# Side-chain swaps in a nanobody against ribosomal protein eL30

A proline, set in a loop beside a phenylalanine and a second proline, marks this site on large ribosomal subunit protein eL30 from Thermoprotei. All structures and binding effects described here are computed predictions, not measurements.

Target sequence: MSSKTVSLDDEIRLLIKTGKVIIGAKRAVRALKIGKAKGVVIADKIPPWIEGDVLYYAKLGGVKVIRYGKTSYELGTTCGKPFPISTIAILDPGESRLLEEGE

Starting nanobody (VHH), numbered sequentially rather than by an antibody scheme: QVQLQESGGGLVQAGGSLRLSCAASGSISSFNFMGWYRQAPGKEREFVAGIYLGSYILYADSVKGRFTISRDNDTVYLQMNSLKPEDTAVYYCAAALKISGGDGDYKVYWGQGTQVTVSS

The target's loop presents Pro82, Phe83 and Pro84. Its helices supply Tyr73, Glu74 and Thr77, along with the basic Lys17, Lys26 and Arg27. Each trial changes the parent sequence, meaning the best design so far, and is compared with it.

## Trial 1: phenylalanine 33 to methionine, aspartate 103 to tryptophan

The binder's Phe33, in CDR1, rests on the target's Pro82, and its Asp103, in CDR3, lies against Lys26. Were the binder to take on both swaps, predicted binding would stay about the same. Met33 still meets Pro82, and Trp103 spreads over the target's Ala25, Lys26, Trp49 and Ile50, but binder Tyr52 loses Phe83 and Pro84. Gains and losses may cancel, and the parent stands.

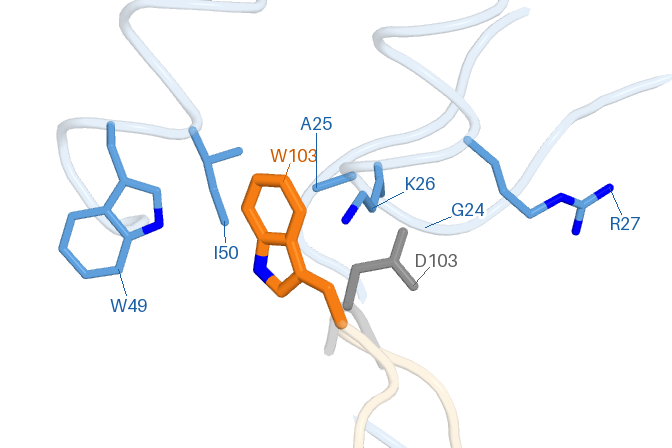
Aspartate 103 to tryptophan near target Ala25, Lys26, Trp49 and Ile50, with the old side chain gray, the new one orange and target residues blue. Throughout, dashed lines are the polar contacts of just the one model drawn; the text goes by what most predictions agree on, which may be fewer bonds.

## Trial 2: tyrosine 56 to phenylalanine, tyrosine 106 to arginine

In CDR2, Tyr56 leans on the target's Tyr73, while in CDR3, Tyr106 covers Phe83 and Pro84. With these swaps in place, the binder is predicted to fall far short of the parent. No reliable bound arrangement emerges. A charged arginine plausibly suits the nonpolar loop poorly, though this trial cannot separate the swaps.

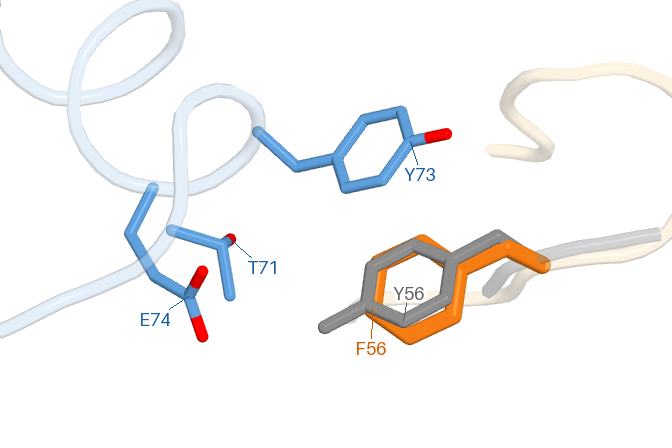
Tyrosine 56 to phenylalanine near target Thr71, Tyr73 and Glu74, with the variant laid onto the earlier design's pose.

## Trial 3: tyrosine 52 to phenylalanine

Tyr52, in CDR2, touches the target's Tyr73, Phe83 and Pro84. This variant is expected to bind about as well as the parent, which stays. Phe52 keeps all three contacts and adds Thr77, suggesting that the hydroxyl is dispensable here.

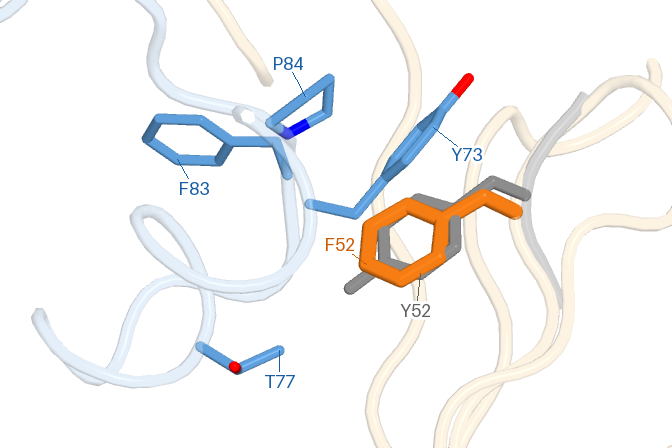
Tyrosine 52 to phenylalanine among target Tyr73, Thr77, Phe83 and Pro84.

## Trial 4: leucine 53 to asparagine, glycine 102 to aspartate

Leu53, in CDR2, grazes the target's Tyr73, and Gly102, in CDR3, has no lasting contact. Relative to the parent, the pair strengthens the predicted association, and both are carried forward. Asn53 still only brushes Tyr73. Asp102 settles against the target's Gly24 and Lys26 and hydrogen-bonds to the backbone of Ala25 and Lys26. A carboxylate suits backbone NH groups in a basic neighborhood, but either swap could be responsible.

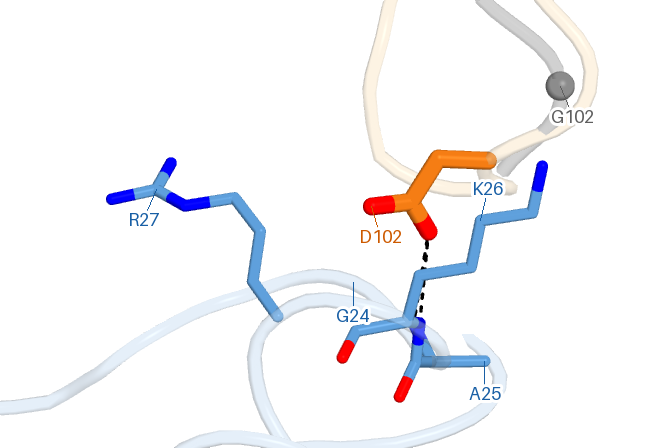
Glycine 102 to aspartate beside target Gly24, Ala25, Lys26 and Arg27.

## Trial 5: valine 108 to asparagine

Val108, in CDR3, sits on the target's Pro82 and Phe83. In silico, the swap should lower affinity. Asn108 touches the same residues, probably placing a polar amide where a nonpolar group fits better. Elsewhere, binder Tyr37 gains a hydrogen bond to the Lys81 backbone and Trp110 reaches Pro82, while Tyr52 loses a hydrogen bond to Thr77. The parent keeps its valine.

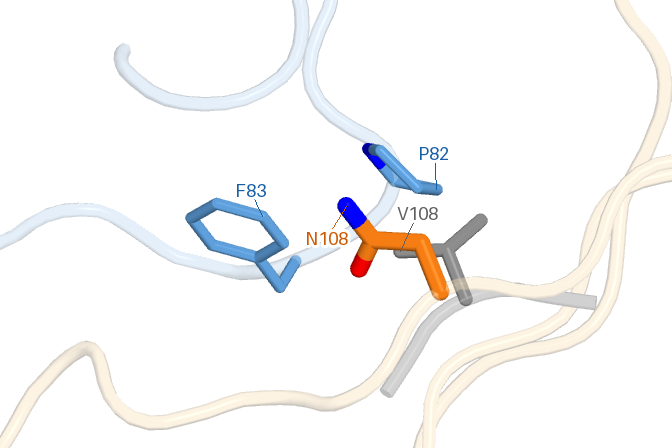
Valine 108 to asparagine against target Pro82 and Phe83.

## Trial 6: aspartate 102 to glutamate, aspartate 103 to histidine

The binder's Asp102 bonds to the Ala25 and Lys26 backbone. Its Asp103 now bonds to the Ala25 backbone and to both backbone and side chain of Ser86. The double mutant is predicted to bind less avidly than the parent and is dropped. Glu102 merely skims Lys26, and His103 has no stable contact. Losing both sets of hydrogen bonds is the likely cost.

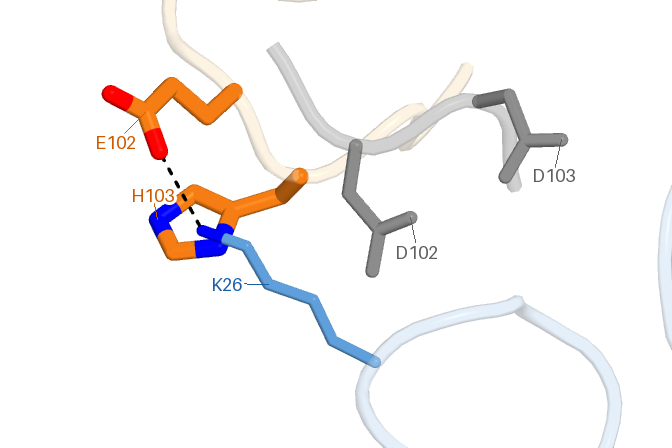
Aspartate 102 to glutamate and aspartate 103 to histidine near target Lys26, with the old binder laid onto the new pose.

## Trial 7: tyrosine 106 to isoleucine

Tyr106 lies across the target's Phe83 and Pro84. Were the binder to take on isoleucine, the result would be a large predicted loss of binding. The variant finds no dependable pose and is discarded. Hydrophobicity alone seems insufficient, perhaps because a short, branched chain cannot replace a broad, flat ring.

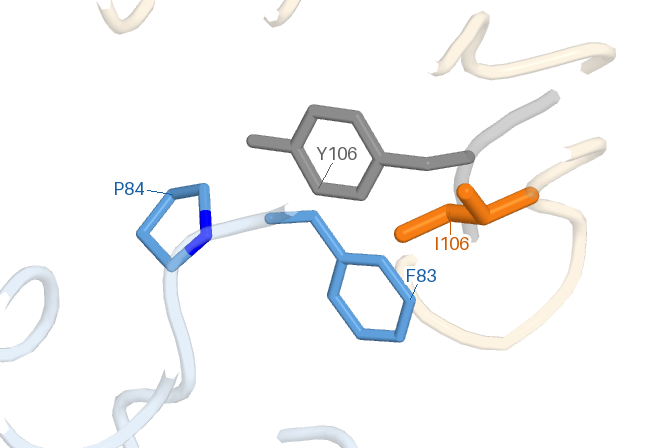
Tyrosine 106 to isoleucine beside target Phe83 and Pro84.

## Trial 8: methionine 34 to isoleucine, aspartate 102 to glycine

Met34, in CDR1, makes no consistent target contact, whereas Asp102 holds the Ala25 and Lys26 backbone. With both swaps in place, the binder roughly matches the parent in predicted binding and does not replace it. Neither new residue engages the target. Binder Tyr37 bonds to the Lys81 backbone, Trp110 meets Pro82, and Tyr52 shifts its contacts. These changes may compensate, or Asp102 may contribute less than its bonds suggest.

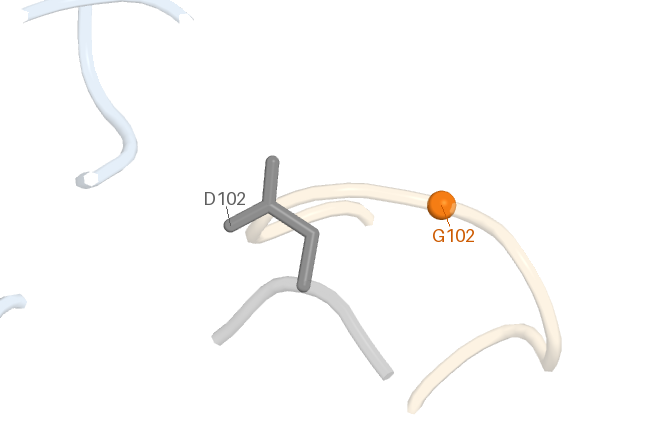
Aspartate 102 to glycine, with the old binder laid onto the new pose and no target residue close enough to draw.

## Trial 9: tyrosine 56 to serine, aspartate 102 to valine

Tyr56 contacts the target's Tyr73, and Asp102 contacts Gly24, Ala25 and Lys26. This variant is expected to bind worse, so the parent stays. Ser56 still touches Tyr73 but has less surface to offer, and Val102 meets Lys26 without the backbone bonds. Since a variant with glycine at 102 is tolerated, the lost ring or the added valine may matter more than those bonds.

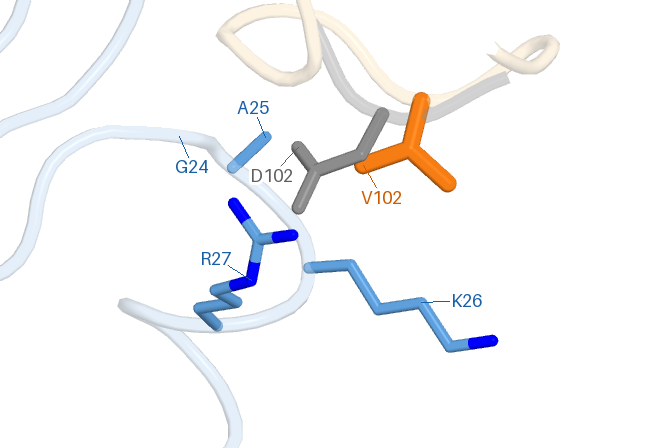
Aspartate 102 to valine near target Gly24, Ala25, Lys26 and Arg27.

## Trial 10: phenylalanine 33 to serine, serine 55 to aspartate

Phe33 presses on the target's Pro82, while Ser55, in CDR2, has no regular partner. Relative to the parent, these swaps strengthen the modelled association, and both join the parent sequence. Ser33 hydrogen-bonds to the Pro82 backbone, and Asp55 stays out of contact. Binder Ala94 and Ala96 now meet Pro82, and Tyr37 bonds to the Lys81 backbone, although Tyr52 loses Thr77, Phe83 and Pro84. The smaller serine may let the proline sit deeper, but its share of the gain is not isolated.

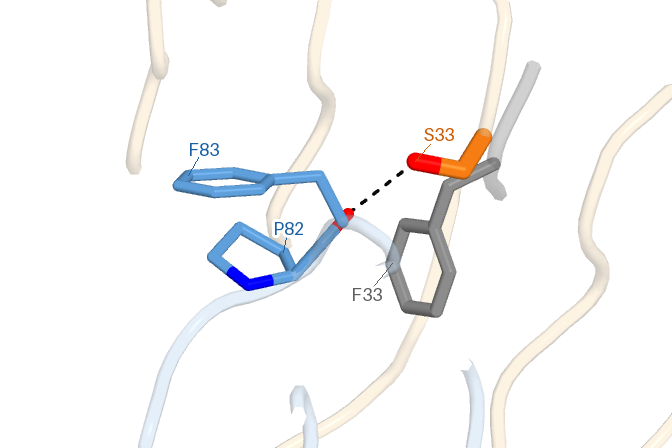
Phenylalanine 33 to serine beside target Pro82 and Phe83.

## Trial 11: glycine 101 to arginine

Gly101, in CDR3, has no steady hold on the target. In silico, the swap should leave affinity about the same. Arg101 also finds no partner, and binder Tyr37 loses its contact with Pro82. The new side chain probably faces solvent, and the parent is unchanged.

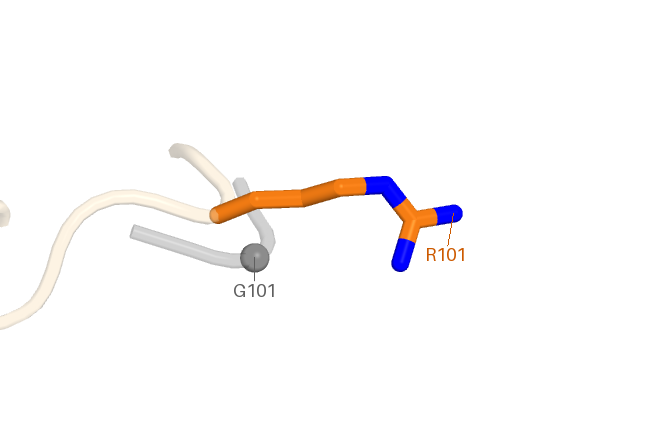
Glycine 101 to arginine, with no target residue close enough to draw.

## Trial 12: glycine 104 to leucine, tyrosine 106 to phenylalanine

Gly104, in CDR3, lightly brushes the target's Ile23, Gly24, Phe83 and Pro84, and Tyr106 covers the last two. The mutant is predicted to bind far less avidly and is set aside. Leu104 meets Gly24, Phe106 keeps only Phe83, and binder Asp103 loses its bonds to the Ala25 and Ser86 backbone. Leucine may crowd a tight turn, though the missing hydroxyl could also contribute.

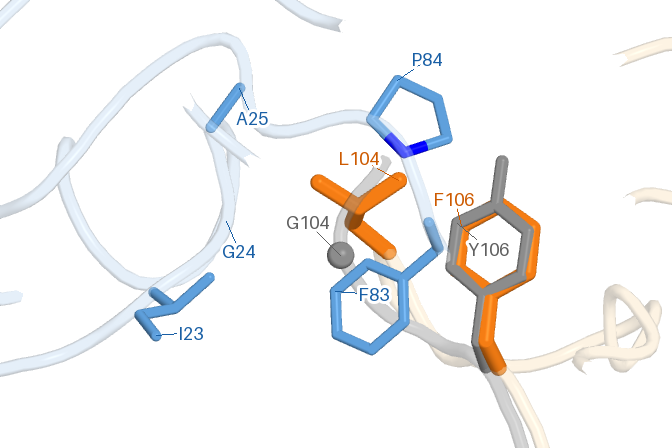
Glycine 104 to leucine and tyrosine 106 to phenylalanine near target Ile23, Gly24, Ala25, Phe83 and Pro84.

## Trial 13: tyrosine 52 to leucine, alanine 94 to phenylalanine

Tyr52 rests on the target's Tyr73, and Ala94, at the base of CDR3, on Pro82. Were the binder to take on both swaps, predicted binding would drop sharply. The new residues keep those partners, but binder Ser33, Tyr37 and Ala96 all lose Pro82, with Tyr37 gaining Thr77 and Gly80. Phe94 may push the proline from its seat, and losing the ring at 52 could add to the cost. Neither swap is kept.

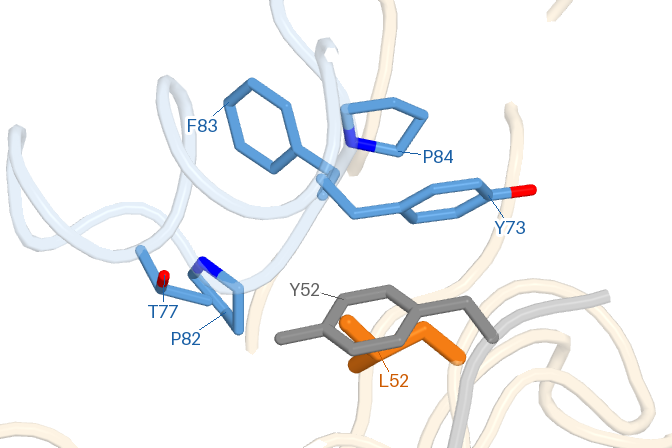
Tyrosine 52 to leucine among target Tyr73, Thr77, Pro82, Phe83 and Pro84.

## Trial 14: tyrosine 106 to methionine

Tyr106 spans the target's Phe83 and Pro84. With methionine in place, the binder is predicted to underperform the parent, so tyrosine stays. Met106 reaches only Phe83, and new contacts from binder Tyr52 to Phe83 and Asp103 to Gly24 do not compensate. A flexible chain may mimic part of the ring, which would explain a milder loss than with isoleucine.

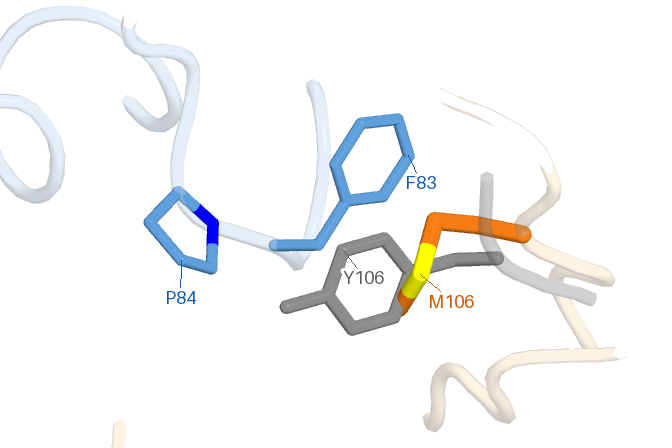
Tyrosine 106 to methionine beside target Phe83 and Pro84.

## Trial 15: tyrosine 56 to isoleucine, alanine 96 to tyrosine

Tyr56 lies against the target's Tyr73, and Ala96, in CDR3, against Pro82 and Phe83. This variant is expected to bind much worse and is dropped. Ile56 retains Tyr73 and Tyr96 adds Pro84, while binder Asp103 loses its bond to the Ser86 backbone. The contacts do not fully explain so large a loss; crowding at 96 and the missing ring at 56 are both candidates.

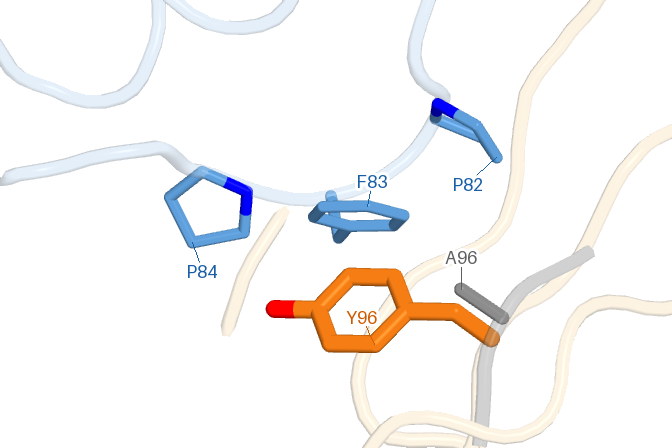
Alanine 96 to tyrosine against target Pro82, Phe83 and Pro84.

## Trial 16: asparagine 53 to isoleucine, aspartate 102 to glutamine

In the current parent, Asn53 hydrogen-bonds to the target's Tyr73, and Asp102 rests on Lys26. Relative to that parent, the pair weakens the predicted association and is not retained. Ile53 falls out of contact, and Gln102 only grazes Lys26. The lost hydrogen bond, the lost charge or both may be responsible.

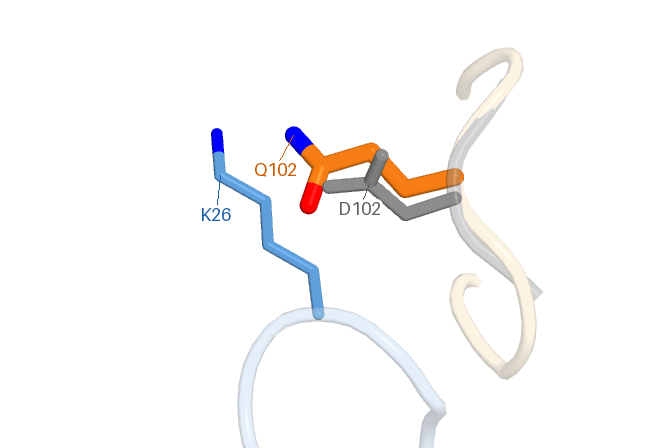
Aspartate 102 to glutamine near target Lys26.

## Trial 17: serine 100 to glutamate

Ser100, in CDR3, makes no persistent target contact. In silico, the swap should raise affinity, and it enters the parent sequence. Glu100 has no direct partner either, but binder Asp102 gains contacts with Ala25 and Arg27, including a bond to the Arg27 backbone, while Asp103 loses its Ser86 backbone bond. The added charge may draw CDR3 toward this basic patch or alter the loop's shape.

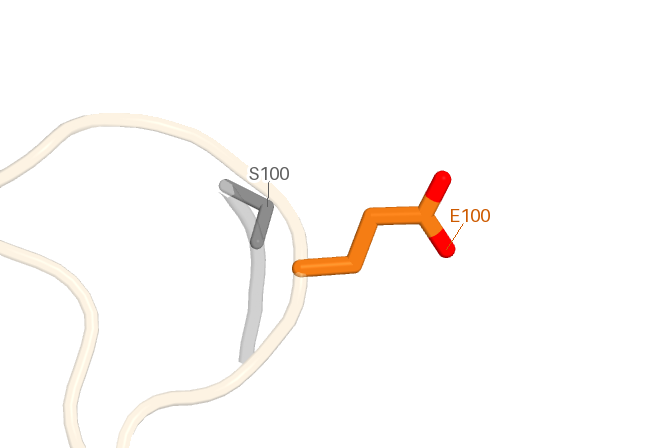
Serine 100 to glutamate, with no target residue close enough to draw.

## Trial 18: asparagine 53 to arginine

Asn53 forms a hydrogen bond with the target's Tyr73. The mutant is predicted to bind less avidly than the parent, which stands. Arg53 makes only glancing contact with Tyr73, suggesting that a short polar side chain is better placed for this bond.

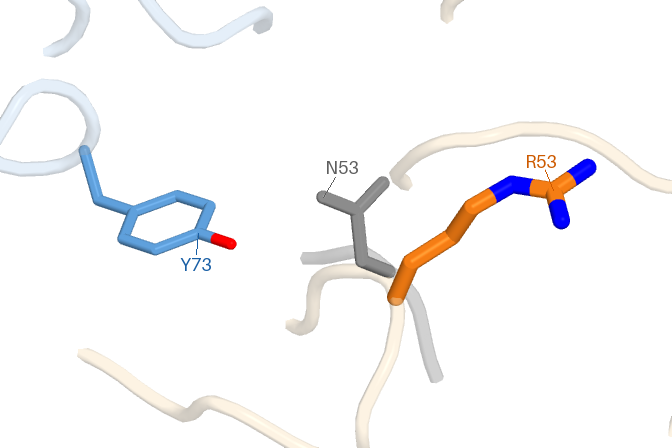
Asparagine 53 to arginine beside target Tyr73.

## The resulting design

The best design overall comes from trial 17 and carries Ser33, Asn53, Asp55, Glu100 and Asp102. It is predicted to bind far better than the start, with a confidently modelled interface.

Final sequence: QVQLQESGGGLVQAGGSLRLSCAASGSISSFNSMGWYRQAPGKEREFVAGIYNGDYILYADSVKGRFTISRDNDTVYLQMNSLKPEDTAVYYCAAALKIEGDDGDYKVYWGQGTQVTVSS

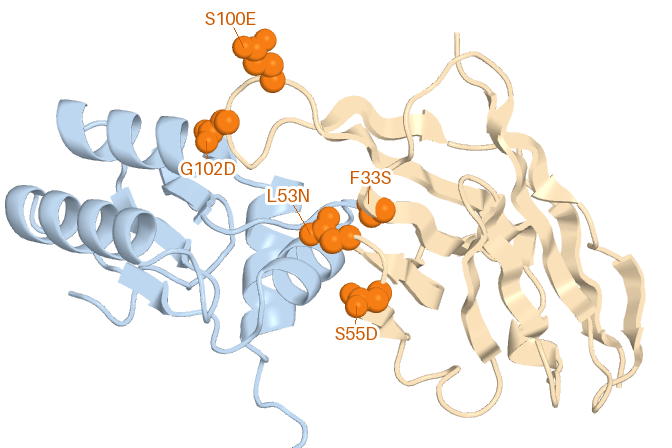
The whole final complex, with the target pale blue, the binder pale orange and side chains that differ from the start as orange spheres.

## What the predictions favor

Around the target's Pro82, the predictions favor small binder residues: Ser33 bonding to its backbone, with Ala94 and Ala96 alongside and framework Tyr37 nearby. Phe83 and Pro84 suit a tyrosine at 106, the clearest requirement, supported by nonpolar Val108.

At the target's Tyr73, they favor an aromatic ring at 52, a short polar Asn53 and probably Tyr56, with Leu58 beside them. Framework Phe47 covers Thr77, and Glu44 pairs with Lys17, although these two positions and 58 are never varied.

Toward the target's Gly24 to Arg27, an acidic CDR3 is favored. Asp102 and Asp105 form salt bridges with Arg27, Asp103 bonds to Ala25 and Ser86, and Glu100 seems to help indirectly. Variants with glycine at 102 or tryptophan at 103 hold level, so neither aspartate appears indispensable.

The predictions argue against replacing Tyr106, or placing asparagine at 108 or arginine at 53. With less certainty, because those swaps come in pairs, they also discourage bulky side chains at 94, 96 and 104.